Client: The target is MlaB, part of a phospholipid transport system in Gammaproteobacteria. Its sequence is: MSESLSWMQTGDTLALSGELDQVVLLPLWEMREEAVKGITCIDLSRVSRVDTGGLALLLHLIDLAKKQGNNVTLQGVNDKVYTLAKLYNLPADVLPR

The starting minibinder, 63 residues long, is: SEARRNFYYDILDLGKLMAYKKSKNGKVSKEYVKEFVKNLEDFFDEEDLKELHEVMEEVLSQL

Computed backbone of the complex, before any changes:
């Protein structure tokens, strides 16, 4: 059973599925400008695992969208991802309630 | 803390991997890695940035 990363833009939401880890994130990194075009939300509800490399990728996606003129928030953040984000003191405007 | 410093090493490892994939001859560009880190700086406060940059300088010295 593959744990590869996939993504889909639905409206203004970029929905990610699978794992956000260093092994599988390269295709999304290469397509990042297209993946974040026009989005205001990254949905992680279908992401099974995030490591620190995946978190760094998420930050880059948020920054890239911001440079394209869109503020992006994260949705579907589980407790582990939230804990990592708080540990690293990420700004509240990108975190869910 | 040690957890935050380990995260910074992981950030640098990712930056080096992306720089390697960008290269045509396998030479990792220090400029690319520095820009990779710079794009994340808005997410960190001043104290965290100081430590992130210390880790970056250590890693880049090995290139």
């Amino acid at each position: 059973m593959s744990e590869s990363l996939s993504w889909m833009q639905t409206g203004d939401t970029l929905a990610l599925s699978g794992e956000l880890d260093q092994v599988v994130l390269l295709p999304l990194w290469e397509m990042r400008e297209e993946a974040v075009k026009g989005i205001t939300c990254i949905d992680l509800s279908r992401v099974s695992r995030v490591d620190t490399g995946g978190l760094a990728l998420l930050l880059h996606l948020i920054d890239l969208a911001k440079k394209q003129g869109n503020n992006v928030t994260l949705q579907g953040v589980n407790d582990k991802v939230y804990t990592l984000a708080k540990l690293y003191n990420l700004p509240a405007d990108v975190l869910p309630r | 803390s040690e957890a935050r410093r380990n995260f910074y090493y992981d950030i640098l490892d990712l930056g080096k991997l992306m720089a390697y994939k960008k290269s045509k001859n396998g030479k990792v560009s220090k400029e690319y890695v520095k820009e990779f880190v710079k794009n994340l700086e808005d997410f960190f406060d001043e104290e965290d940035l100081k430590e992130l940059h210390e880790v970056m300088e250590e890693v880049l010295s090995q290139l």

Where does it sit?

Consultant: Its first two helices cover a mostly helical site, where the target's W29, L59, H60 and Y88 offer packing surfaces and D63 adds a negative charge. Every structure and binding effect we discuss is computed, and none of these binders has been made or tested.

Client: The first candidate pairs F36L in helix 2 with D45N in a loop. What happens?

Consultant: Predicted affinity falls, so the starting design remains the current lead. Binder F36 lies against target W29 and H60, whereas binder D45 has no steady partner. That points toward the lost ring, though the candidate cannot be placed reliably.

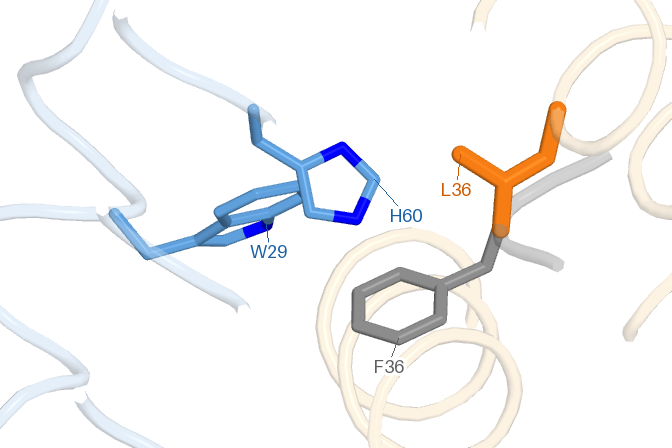
F36L beside target W29 and H60, with the old side chain gray, the new one orange and target residues blue. These views use one predicted model apiece and draw its polar contacts as dashes; only those that persist from model to model count as bonds in the text.

Client: What about A3P, early in helix 1?

Consultant: Predicted affinity rises, and this becomes the current lead. Alanine only grazes target L87 and Y88, while proline rests against Y88. Hydrogen bonds also appear between the backbones of binder R4 and target Y88, and from binder Y32 to target W29, suggesting that the binder settles differently.

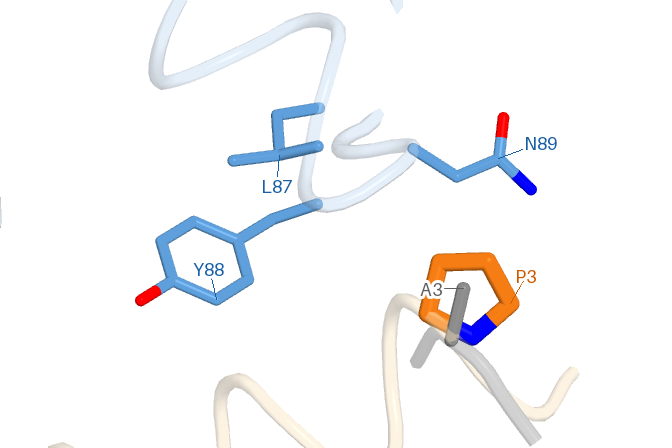
A3P near target L87, Y88 and N89, with the old binder laid onto the new pose.

Client: And F7I in helix 1 with F43Q in helix 2?

Consultant: Predicted affinity falls sharply, leaving no dependable pose. F7 covers target T52, Y88 and L90, and F43 covers target L59, I62, D63 and V94. Smaller or more polar side chains probably fill these largely nonpolar patches poorly, though the two effects cannot be separated.

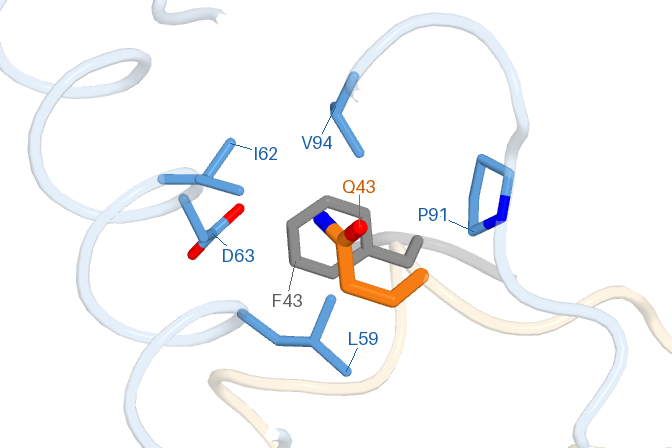
F43Q beside target L59, I62, D63 and V94.

Client: How do R4L and L14Q fare, both in helix 1?

Consultant: Predicted affinity rises, and both carry forward. Glutamine keeps leucine's contacts with target Q22 and G53, reaches L25 and hydrogen-bonds to Q22's backbone. Binder L4 retains only the backbone bond to target Y88, while binder F36 gains target A56. The glutamine's bond is a plausible contributor, but neither replacement is isolated.

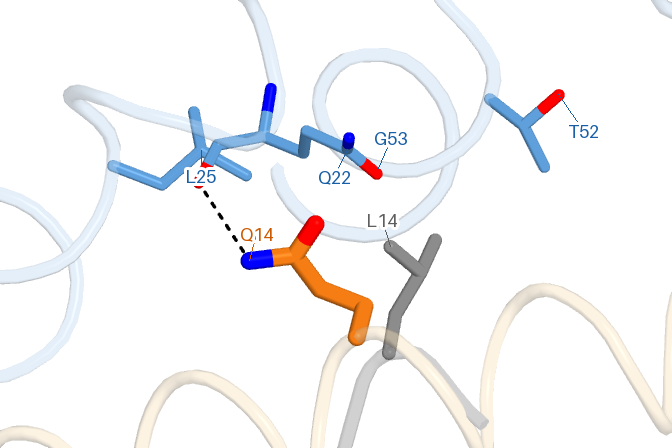
L14Q among target Q22, L25, T52 and G53.

Client: What follows from P3E, L40F and F43L together?

Consultant: A fall in predicted affinity. E3 keeps target Y88 but loses N89, and F40, in helix 2, meets the same target residues as leucine: A56, L59 and H60. L43 trades target L59, D63 and V94 for P91, which may outweigh packing gained elsewhere.

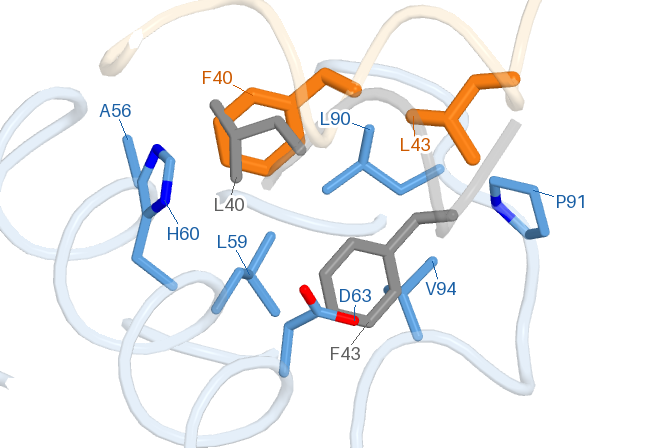
L40F and F43L near target A56, L59, H60, P91 and V94.

Client: What does F36L do alone?

Consultant: Predicted affinity falls steeply, and the binder's placement becomes uncertain. Phenylalanine lies against target W29, A56 and H60. Leucine is also hydrophobic, so the ring's broad, flat shape seems to matter.

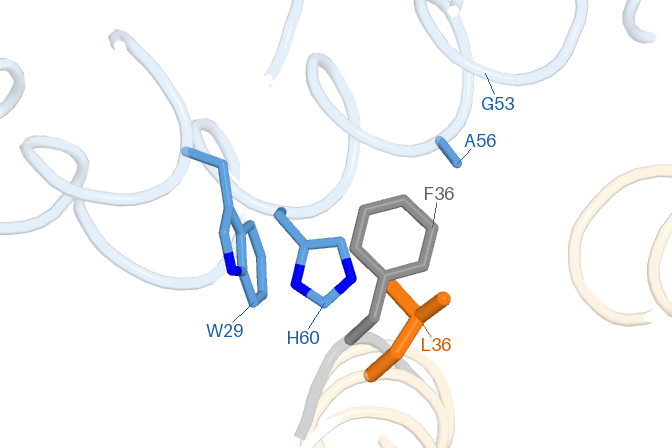
F36L laid onto the earlier pose, near target W29, A56 and H60.

Client: And N39M, in helix 2?

Consultant: Here predicted affinity falls. Asparagine touches target H60, D63 and L64, hydrogen-bonding to D63. Methionine loses that bond and covers target A56, L59 and H60, all of which binder L40 loses. It appears to displace its own neighbor.

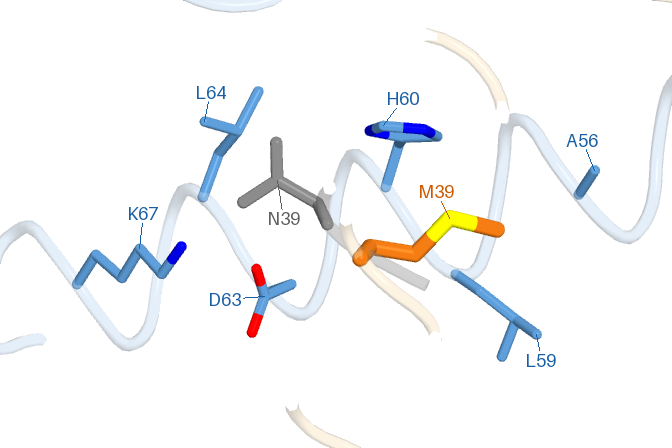
N39M beside target A56, L59, H60 and D63.

Client: Suppose F7V comes with F43L?

Consultant: Predicted affinity falls a long way, with no trustworthy pose. The binder gives up its rings against target Y88 and L90, and against L59 and V94. Both replacements are nonpolar, suggesting that hydrophobicity alone is not enough for this pair.

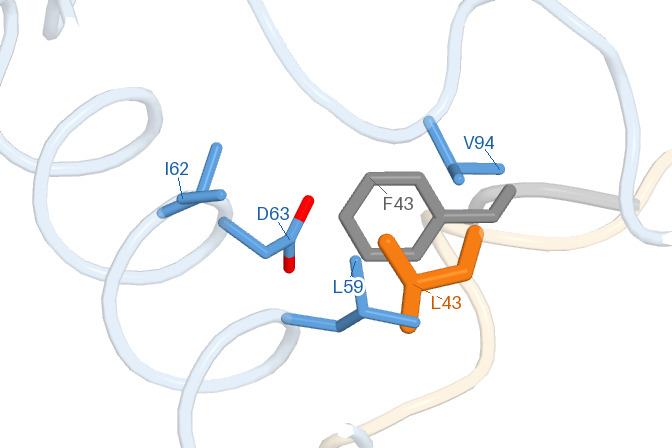
F43L laid onto the earlier pose, near target L59, I62, D63 and V94.

Client: How about P3L, with D42E in helix 2?

Consultant: There is a large fall in predicted affinity. P3 touches target Y88 and N89, while D42 forms a salt bridge with target K67 beside the like-charged D63. Glutamate preserves the charge, and without a reliable pose the contacts don't explain the loss.

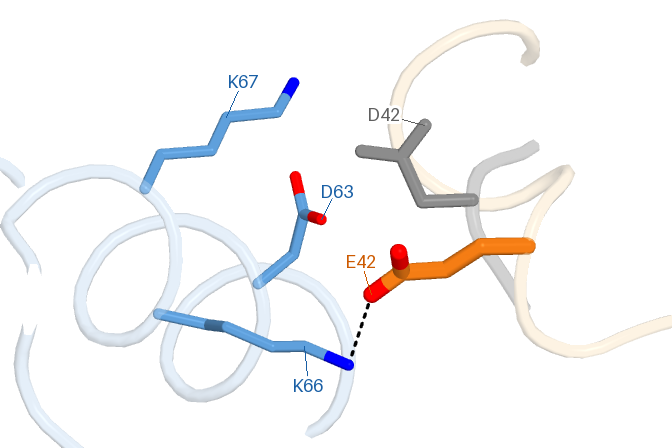
D42E near target D63, K66 and K67.

Client: What does L40K bring?

Consultant: Predicted affinity falls heavily, and no convincing pose emerges. Leucine nestles against target A56, L59 and H60. Lysine would probably have to shed water from its charge there, with little compensation.

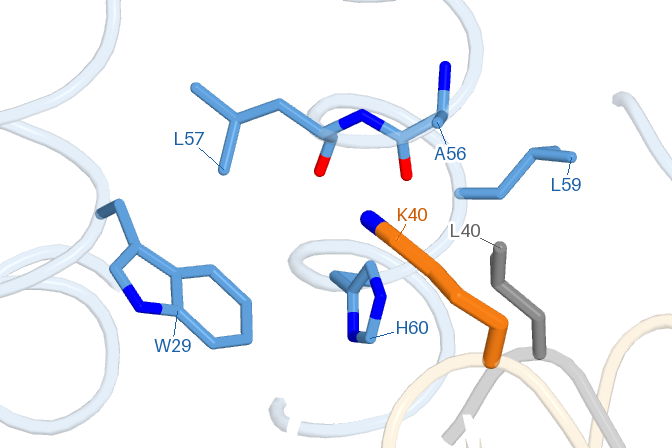
L40K laid onto the earlier pose, near target A56, L59 and H60.

Client: And L4E with Q14L?

Consultant: Predicted affinity falls far below the current lead's, with the placement unresolved. Leucine cannot make glutamine's side-chain bond to the backbone of target Q22, and glutamate puts a charge near target Y88. Earlier designs hold a pose with L14, so that reversal may not be the whole cause.

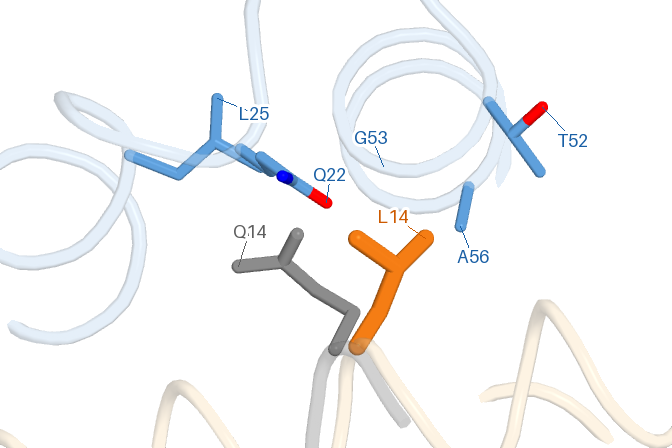
Q14L laid onto the earlier pose, near target Q22, L25 and G53.

Client: Where does P3G leave things?

Consultant: Predicted affinity is essentially unchanged, and the current lead keeps proline. Glycine only brushes target L87 and Y88, but binder N6 picks up contact with Y88. Proline's own packing against target Y88 and N89 therefore looks dispensable.

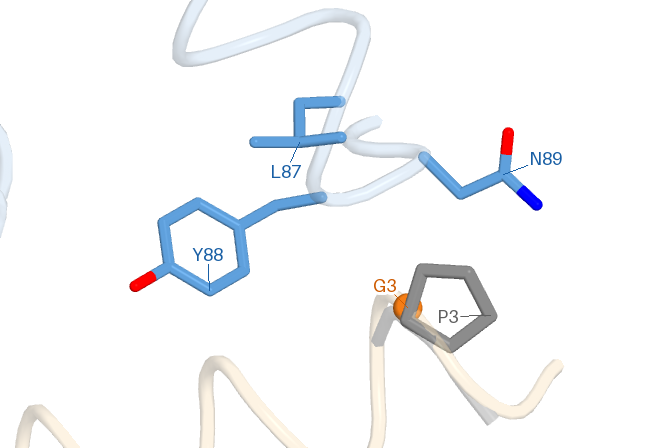
P3G beside target L87, Y88 and N89.

Client: What about N39G with F43Y?

Consultant: Predicted affinity rises, making this the current lead. Tyrosine preserves the ring's packing against target L59, D63 and V94, and adds hydrogen bonding to the backbone at L59 and D63. Glycine gives up asparagine's bond to target D63 and nearly all contact. The added hydroxyl may help, and glycine may make room, but the gain belongs to the pair.

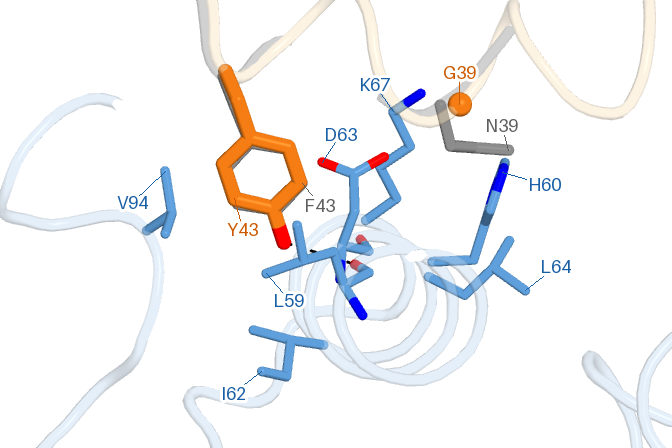
F43Y and N39G near target L59, H60, D63 and V94.

Client: And Y43V with F44V, in the adjoining loop?

Consultant: The fall in predicted affinity is large. V43 keeps only target V94 and loses the hydrogen bonds. F44 rests on target L90 and P91, whereas V44 hardly reaches P91. Binder F36 also loses its packing against target H60. The valines seem too short to span this surface.

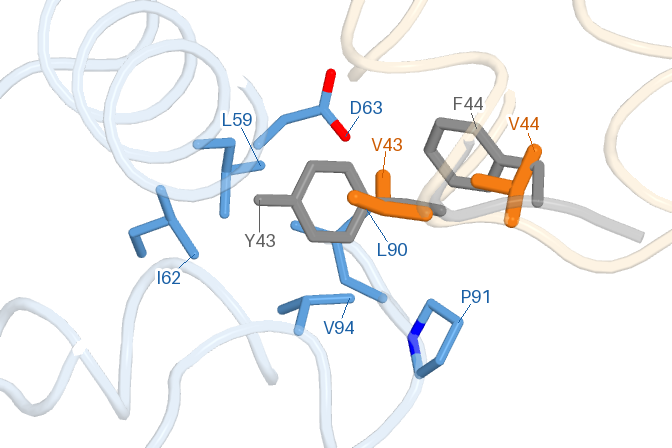
Y43V and F44V near target L59, D63, L90, P91 and V94.

Client: How does L40D compare?

Consultant: Predicted affinity falls sharply, without a credible pose. Aspartate would put a charge where leucine meets target A56, L59 and H60. Since lysine also fares badly, this spot apparently needs a nonpolar side chain.

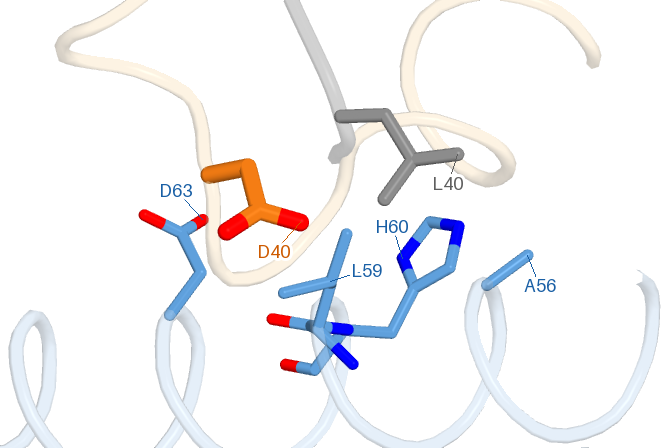
L40D laid onto the earlier pose, near target A56, L59, H60 and D63.

Client: What about K21E in helix 1, together with F36Y and D42S?

Consultant: Predicted affinity rises, and all three are kept. Serine gives up the salt bridge to target K67 but turns a likely repulsion from D63 into a hydrogen bond. Y36 keeps a ring against target W29 and H60, though it and binder L40 lose target A56. E21 loses lysine's bond to the backbone of target V23 and scarcely meets L26. Relieving the repulsion may outweigh these losses, but no replacement is isolated.

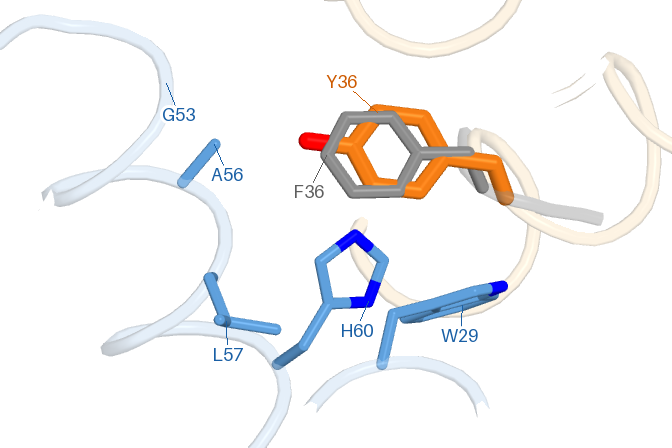
F36Y beside target W29, A56 and H60.

Client: Which design is best overall?

Consultant: That candidate, with a confidently modelled interface and predicted affinity far above the start. It carries A3P, R4L, L14Q, K21E, F36Y, N39G, D42S and F43Y, and its sequence is: SEPLRNFYYDILDQGKLMAYEKSKNGKVSKEYVKEYVKGLESYFDEEDLKELHEVMEEVLSQL

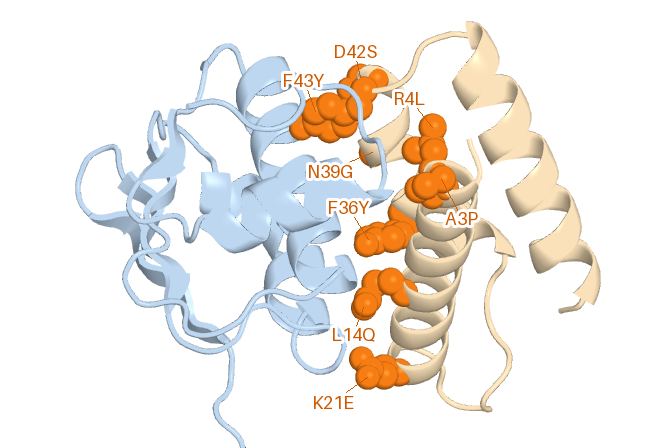
The whole final complex, with the target pale blue, the binder pale orange and side chains that differ from the start as orange spheres.

Client: So what does this target want from a binder?

Consultant: The predictions favor an aromatic ring at binder position 36 against target W29 and H60, and a nonpolar residue such as leucine at 40 against target L59 and H60. Single replacements support both.

Combined replacements suggest keeping rings at binder 7, 43 and 44, over target Y88, L59 and P91 respectively, with tyrosine at 43 adding hydrogen bonds. They also favor glutamine at 14 for the backbone of target Q22, and a neutral polar residue at 42 beside target D63. Binder position 3 accepts proline or glycine.

The predictions disfavor either charge at 40, a long side chain at 39 that competes with it, and trading the interface rings for smaller side chains.